The target is the PTS system oligo-beta-mannoside-specific EIIA component from the Terrabacteria group.

Target sequence: MGELERVAFQIIAAVGEARSCYVEAIHAAKEHDFGRAQELMDKGEQEFYRGHDAHTGLIQREAGGDPIAMNLMLAHAEDQLMSAETFRAVAVELIDMCKCLPEA

Starting minibinder sequence: SSSSSDEEEIREEPIRRMIRLLEALRRRNESVRERLQAMVRRAADDDDDDDGEELAEMIKQVLVILESMEEDLEEIEELMEDLLN

Predicted starting complex, target first:
Amino acid sequence: MGELERVAFQIIAAVGEARSCYVEAIHAAKEHDFGRAQELMDKGEQEFYRGHDAHTGLIQREAGGDPIAMNLMLAHAEDQLMSAETFRAVAVELIDMCKCLPEA
Amino acid sequence: SSSSSDEEEIREEPIRRMIRLLEALRRRNESVRERLQAMVRRAADDDDDDDGEELAEMIKQVLVILESMEEDLEEIEELMEDLLN
């Protein structure tokens, strides 16, 4: 197993952490703890950009590596990055909705 | 606007479209999961190769992360329904 596969795993793991942060941010917003919600959104974004930066480095090295061996893992890592961006967008809208709703 | 119903409906449509995108990504990930599971079974049956075993362990961790994504998606859908009702 090569270094490129380990980098793809690192991307997938960082993105998974980002998604968890975004979900937790929604829970905090539902409880009207918007300070904590923002902290979790920021933490999630930090984890996302760790994955995104690793992905950029992986693409630059792909030209010299073994593209067949990395195809499944790379395609999966790209899907995970897209999923995290969509999770963040949903979280932003749900948190804004919580700010507009009265606490019961 | 004094009508929170109208504002809620305006916000809801974009959110539901984003959820549908996540569901489509989840279905794509199910195919990836099946291929990853087959790779793990193949590596487990052929334990002559240390590189195969290391790859299998990494893939098992990826499968855990995929399961976490599915749980997070279910949780987001529940949170959305709770906030919209």

All structures here are computer models, and every effect on binding is predicted from them rather than measured.

The first step applies M58->I + M80->F to the starting binder, which is the initial reference. Both residues lie in the binder's second helix, where M58 touches target M1, E5, R6 and F9, and M80 touches target L94. The pair is predicted to impair binding severely. The variant has no reliable placement on the target, so its contacts cannot be read. Branched isoleucine and rigid phenylalanine may fit poorly where flexible methionines sat, but either edit could be responsible.

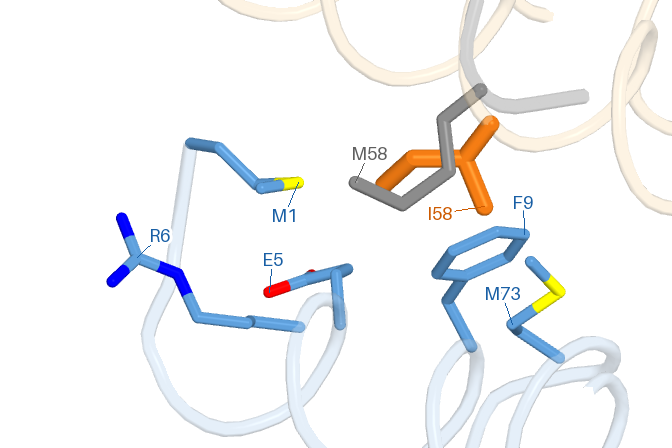
M58->I near target M1, E5, R6, F9 and M73, with the old side chain in gray, the new one in orange and target residues in blue. These views use one predicted model apiece and draw its polar contacts as dashes; the text counts only contacts that most of the models share.

Step 2 is Q61->F + E75->T, also in the second helix. Q61 rests against target F9, while E75 touches target V23 and hydrogen-bonds to H27. Predicted binding is essentially unchanged, and the reference stays. F61 still meets target F9, whereas T75 only grazes V23 and gives up the hydrogen bond. Either both changes matter little, or an aromatic pairing offsets the lost polar contact.

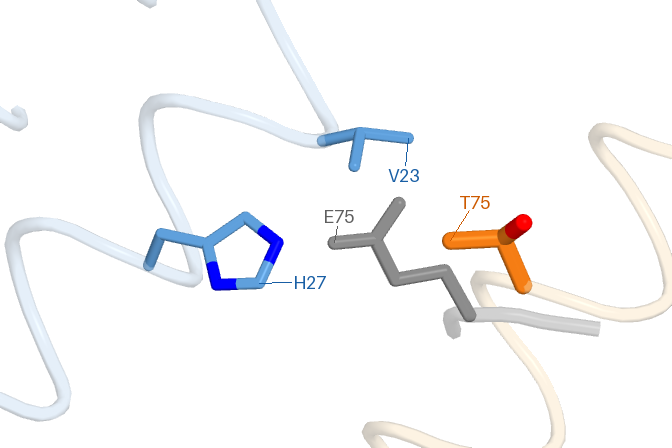
E75->T beside target V23 and H27.

Step 3 combines M18->Y + D72->V. M18, in the first helix, lies on target A89, V90 and E93, and D72, in the second, contacts target V23 and F87. These edits are predicted to impair binding greatly, and no dependable bound structure emerges. Tyrosine may be too bulky for its site, and valine removes a charge and favors helices only weakly, but the two effects are not separated.

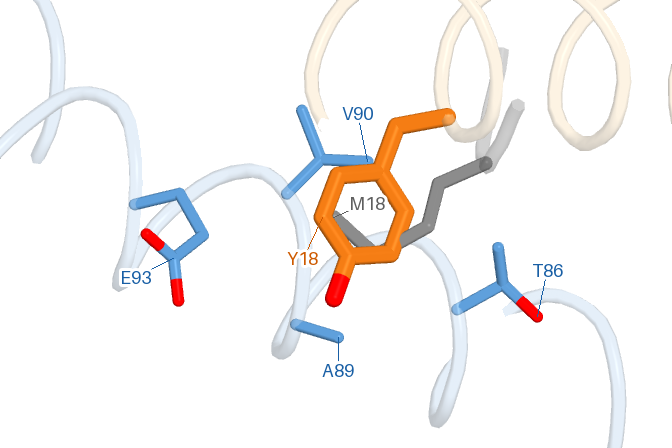
M18->Y, with the variant laid onto the earlier design's pose, near target T86, A89, V90 and E93.

In step 4 the edits are M58->L + L79->F. M58 sits against target M1, E5, R6 and F9, and L79, far along the same helix, against target I26, H27 and K30. The combination is predicted to improve binding and becomes the reference. L58 trades target R6 for M73. F79 keeps target I26 and K30, leaves H27 and reaches L94 and C98, so the larger ring appears to span a hydrophobic patch that leucine only partly covered. Binder D72 also gains a salt bridge with target R19, and the backbone of binder I65 hydrogen-bonds to that arginine. Neither edit can be credited alone.

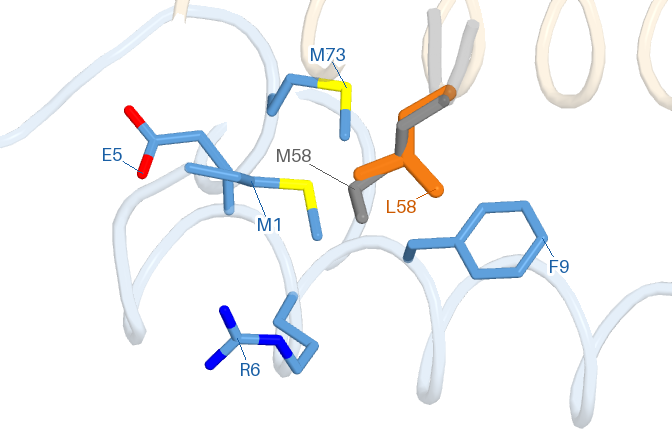
M58->L among target M1, E5, R6, F9 and M73.

Step 5 makes the single edit V32->L in the first helix, where the valine touches target H76. It is predicted to impair binding and is dropped. L32 still meets H76, but binder R35 loses target L72, binder V62 loses F9, and the I65 backbone bond to R19 disappears, although binder M18 and L22 gain contacts. The longer side chain may nudge the helices out of their close fit.

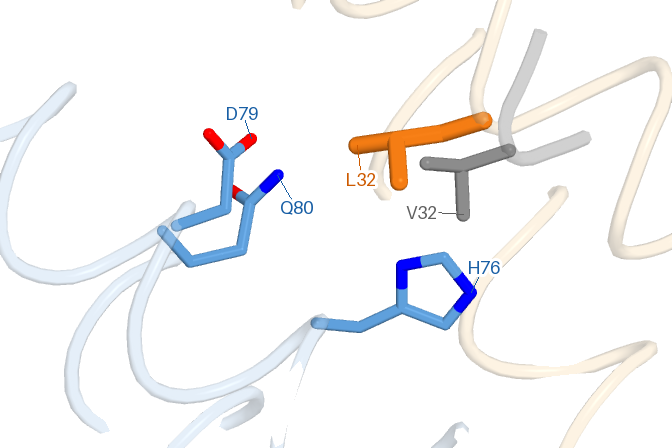
V32->L near target H76, D79 and Q80.

Step 6, I59->V, shortens a second-helix residue that only brushes target M73. Binding is predicted to stay about the same, so the reference is retained. V59 makes the same marginal contact, which suggests that the missing methyl group contributes little to the interface.

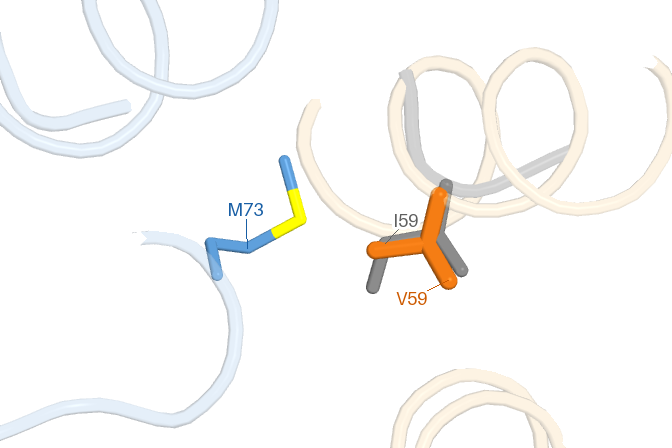
I59->V beside target M73.

Step 7 tests R28->H, at a first-helix arginine that forms a salt bridge with target D79. The edit is predicted to impair binding sharply. H28 hydrogen-bonds to D79, but histidine is shorter and mostly uncharged, and probably cannot replace the ion pair. The effect also spreads: binder L25 loses target T86, binder M69 loses F87, and the I65 backbone no longer bonds to R19.

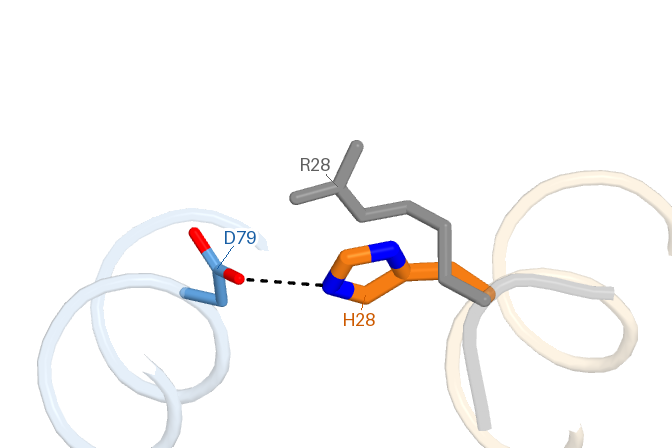
R28->H next to target D79.

Step 8 pairs R28->G + L58->T. R28 holds the salt bridge to target D79, and L58 touches target M1, E5, F9 and M73. Together they are predicted to impair binding heavily. G28 makes no lasting contact, T58 keeps only target F9, and binder I65 loses I12. Glycine removes the charge and can loosen a helix, while threonine offers less hydrophobic surface than leucine, so both may contribute.

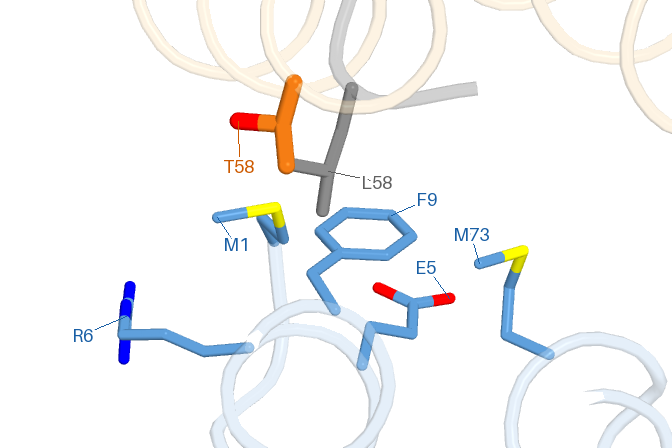
L58->T near target M1, E5, R6, F9 and M73.

Step 9 is M69->E, midway along the second helix, where the methionine lies against target R19 and F87. This edit is predicted to improve binding and is carried into the reference. E69 stays against R19, now forms a salt bridge with it, and hydrogen-bonds to target Q80. Placing a charge within an interface is often costly, but here the target supplies an opposite charge and a hydrogen-bond donor, which likely repay that cost.

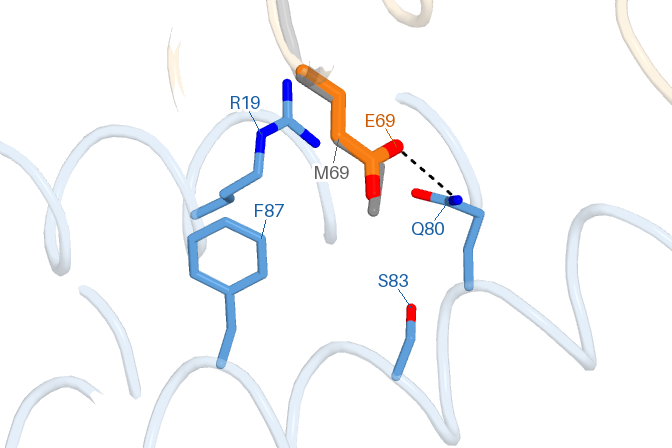
M69->E among target R19, Q80, S83 and F87.

Step 10 changes the first helix with L25->I + N29->L. L25 touches target S83, and N29 sits at the edge of contact with target H76 and Q80. The pair is predicted to improve binding, and both edits join the reference. I25 touches target S83, T86 and F87, while L29 remains as peripheral as the asparagine was. Binder S68 gains a hydrogen bond to target R19 and binder M39 reaches I68, while binder R28 loses contact with D79. The wider coverage by isoleucine is a plausible cause, though leucine at 29 could also help by stabilizing the helix.

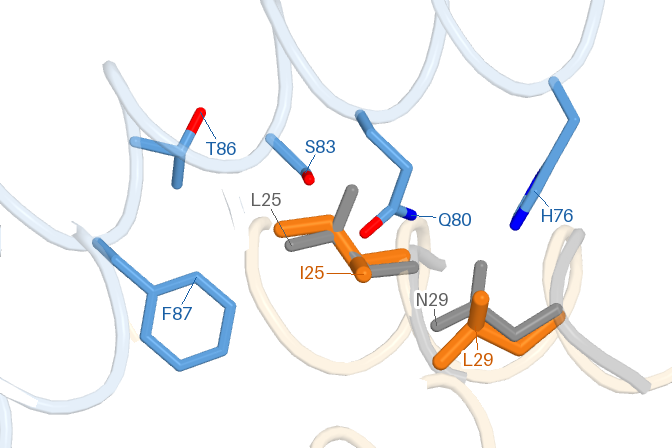
L25->I + N29->L near target H76, Q80, S83, T86 and F87.

Step 11 introduces R28->Q + I76->V. In the current reference R28 has no persistent partner on the target, and I76, in the second helix, touches target I26 and F87. The edits are predicted to impair binding by a wide margin. Q28 likewise has no partner and V76 keeps both, so the local contacts do not explain the loss. Farther away, binder L36, M39 and D51 lose their respective contacts with target L72, I68 and M1. Valine may fill its site less well, or the arginine's charge may still count near target D79.

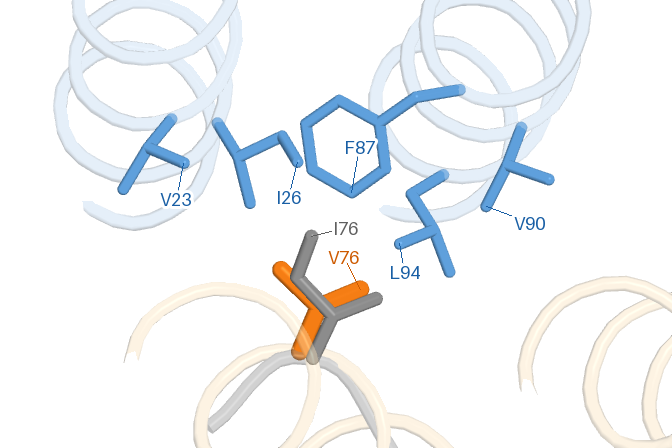
I76->V near target V23, I26, F87, V90 and L94.

Step 12 consists of I15->M + F79->Y. I15, in the first helix, touches target M97, and F79 covers target I26, K30, L94 and C98. The prediction is that they impair binding strongly. M15 keeps M97, but Y79 retains only K30, and the binder settles in a different position. The added hydroxyl may be poorly accommodated in this hydrophobic patch, although the edit at 15 cannot be excluded.

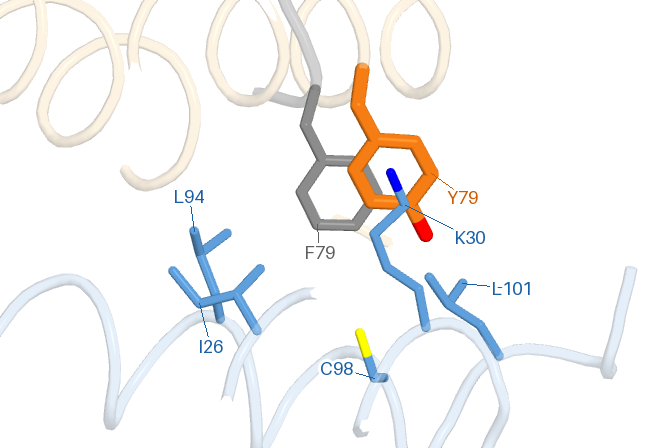
F79->Y near target I26, K30, L94, C98 and L101.

In step 13, R42->Y + V62->H alters one residue in each helix. R42 forms a salt bridge with target D66, and V62 touches target F9 and I12. This pair is predicted to impair binding drastically. Y42 finds no stable partner, H62 keeps only F9, and the binder moves, with its L36 and M39 losing target L72, I68 and A69. Removing an ion pair and placing a larger, polar ring on a hydrophobic site are both plausible causes.

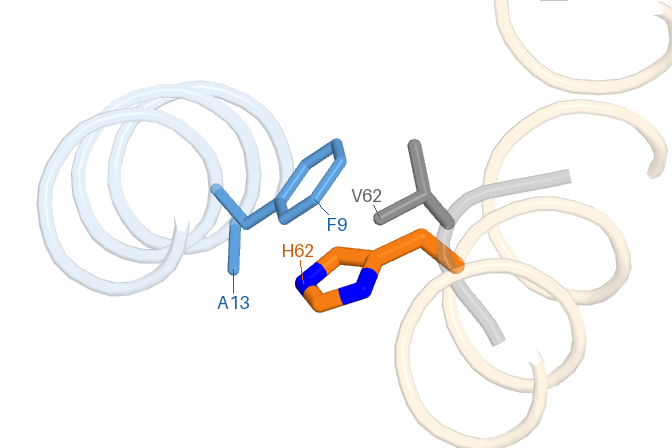
V62->H near target F9 and A13, with the old binder laid onto the new pose.

Step 14 is V32->T + E75->D. V32 touches target H76, and E75 hydrogen-bonds to target H27. No appreciable change in binding is predicted, and the reference stands. T32 and D75 each preserve the old contact. Threonine is close to valine in size and shape, so, taken with the leucine of step 5, the result suggests that size matters more than polarity at position 32.

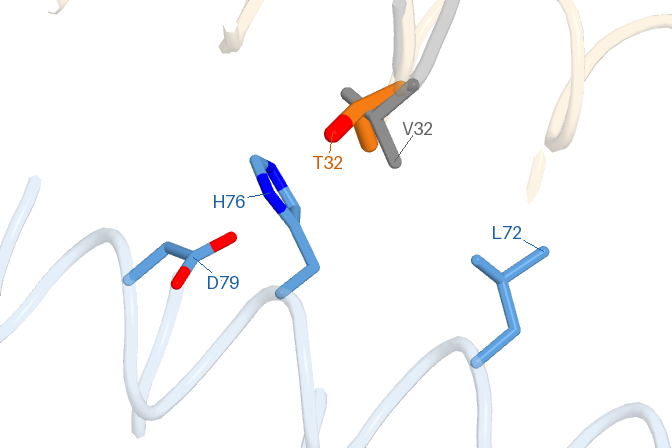
V32->T near target L72, H76 and D79.

Step 15 applies L66->V + E69->L to the second helix. L66 only skims target H76, whereas E69 forms a salt bridge with target R19, hydrogen-bonds to Q80 and S83, and touches F87. The edits are predicted to impair binding severely, leaving no trustworthy model of the complex. Leucine cannot make the glutamate's polar contacts. However, earlier designs did dock with a nonpolar methionine there, so leucine's shape or the valine at 66 may share the responsibility.

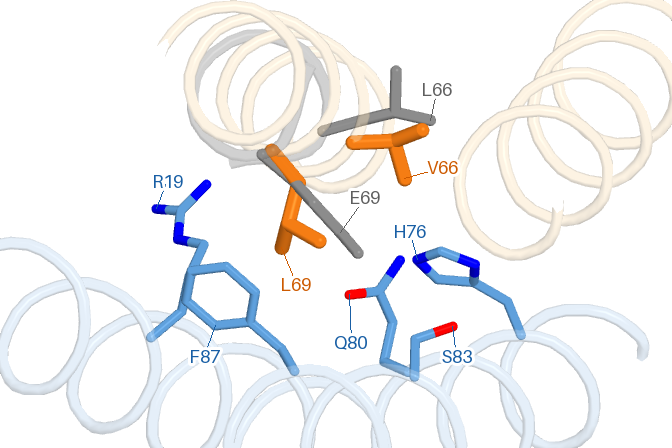
E69->L + L66->V near target R19, H76, Q80, S83 and F87.

Step 16, S2->N, falls in the binder's N-terminal loop, where the serine has no regular contact with the target. Predicted binding is about level with the reference, which is kept. N2 also stays clear of the target, as expected for an exchange of small polar residues outside the interface.

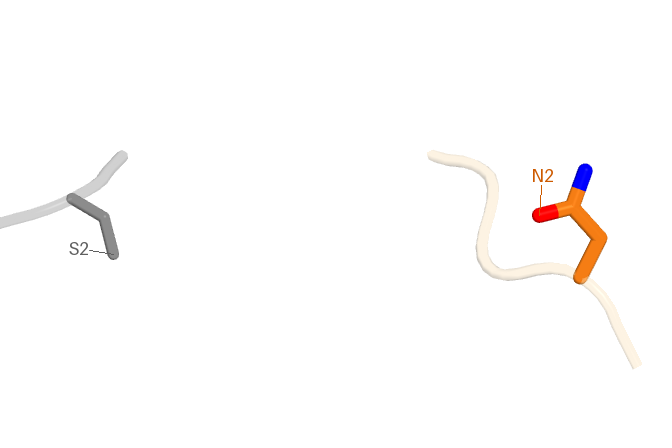
S2->N, with the old binder laid onto the new pose and no target residue close enough to be drawn.

Step 17 combines L58->F + E69->K. L58 touches target M1, F9 and M73, and E69 engages target R19, Q80, S83 and F87. They are predicted to impair binding greatly, and the variant cannot be placed with any certainty. Lysine would put a positive charge beside target R19, and phenylalanine may crowd the site that leucine fills. Either could be enough.

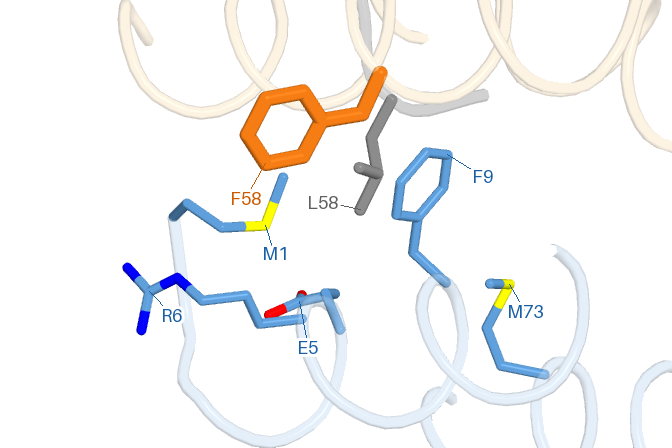
L58->F near target M1, E5, R6, F9 and M73.

Step 18 makes E69->S alone, replacing the glutamate that pairs with target R19 and contacts Q80, S83 and F87. It is predicted to impair binding and is not kept. S69 still hydrogen-bonds to R19 but loses the salt bridge and the other partners. The binder also shifts, and its R35, L36 and M39 lose target L72 and I68. Across the methionine, leucine, lysine and serine variants, the likeliest reading is that this site rewards both reach and negative charge.

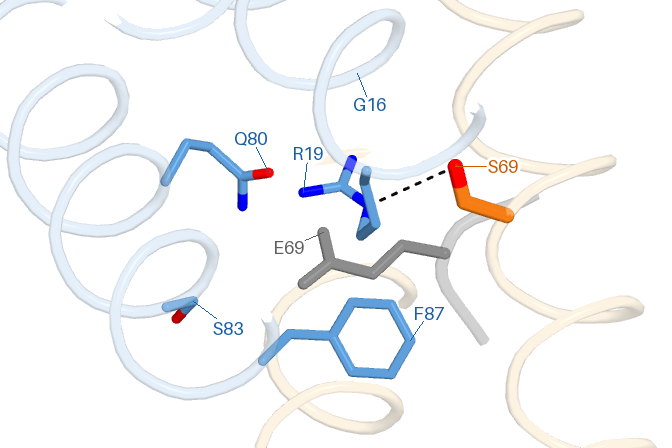
E69->S near target G16, R19, Q80, S83 and F87.

The best design overall is the reference from step 10, carrying L25->I + N29->L + M58->L + M69->E + L79->F. It is predicted to bind far better than the starting binder, and its interface is modelled with confidence.

Final sequence: SSSSSDEEEIREEPIRRMIRLLEAIRRRLESVRERLQAMVRRAADDDDDDDGEELAELIKQVLVILESEEEDLEEIEEFMEDLLN

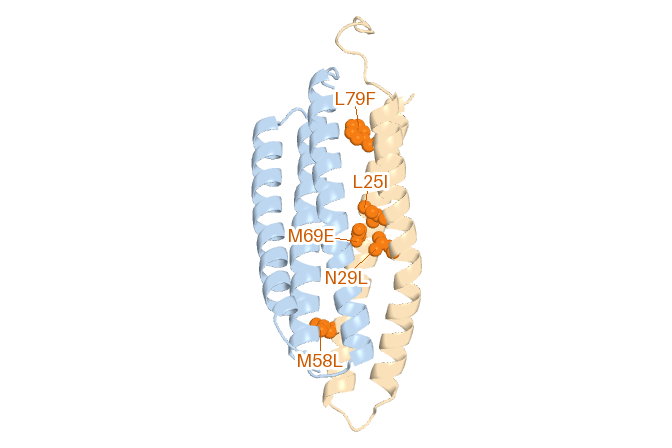
The whole final complex, with the target in pale blue, the binder in pale orange and side chains that differ from the start as orange spheres.

For this target, the predictions favor two helices that combine closely fitted hydrophobic contacts with a polar cluster around target R19. The clearest requirement is glutamate at binder position 69, which pairs with R19 and bonds to target Q80 and S83, supported by binder S68 and D72. On the hydrophobic side, they favor leucine at 58 and valine at 62 around target F9, isoleucine at 25 and 76 against target F87, and phenylalanine at 79 across target I26, L94 and C98. These preferences come from paired edits and are less certain individually. Position 32 suits a valine-sized residue beside target H76. Arginine is best kept at 42, opposite target D66, and at 28, even though its salt bridge to target D79 does not persist. Binder positions 2, 59, 61 and 75 appear tolerant of the changes tried.

The predictions argue against removing or reversing the charge at 69, lengthening the side chain at 32 and replacing the arginine at 28. More tentatively, they disfavor beta-branched or aromatic residues at 58, a smaller residue at 76, and polar rings at 18, 62 and 79.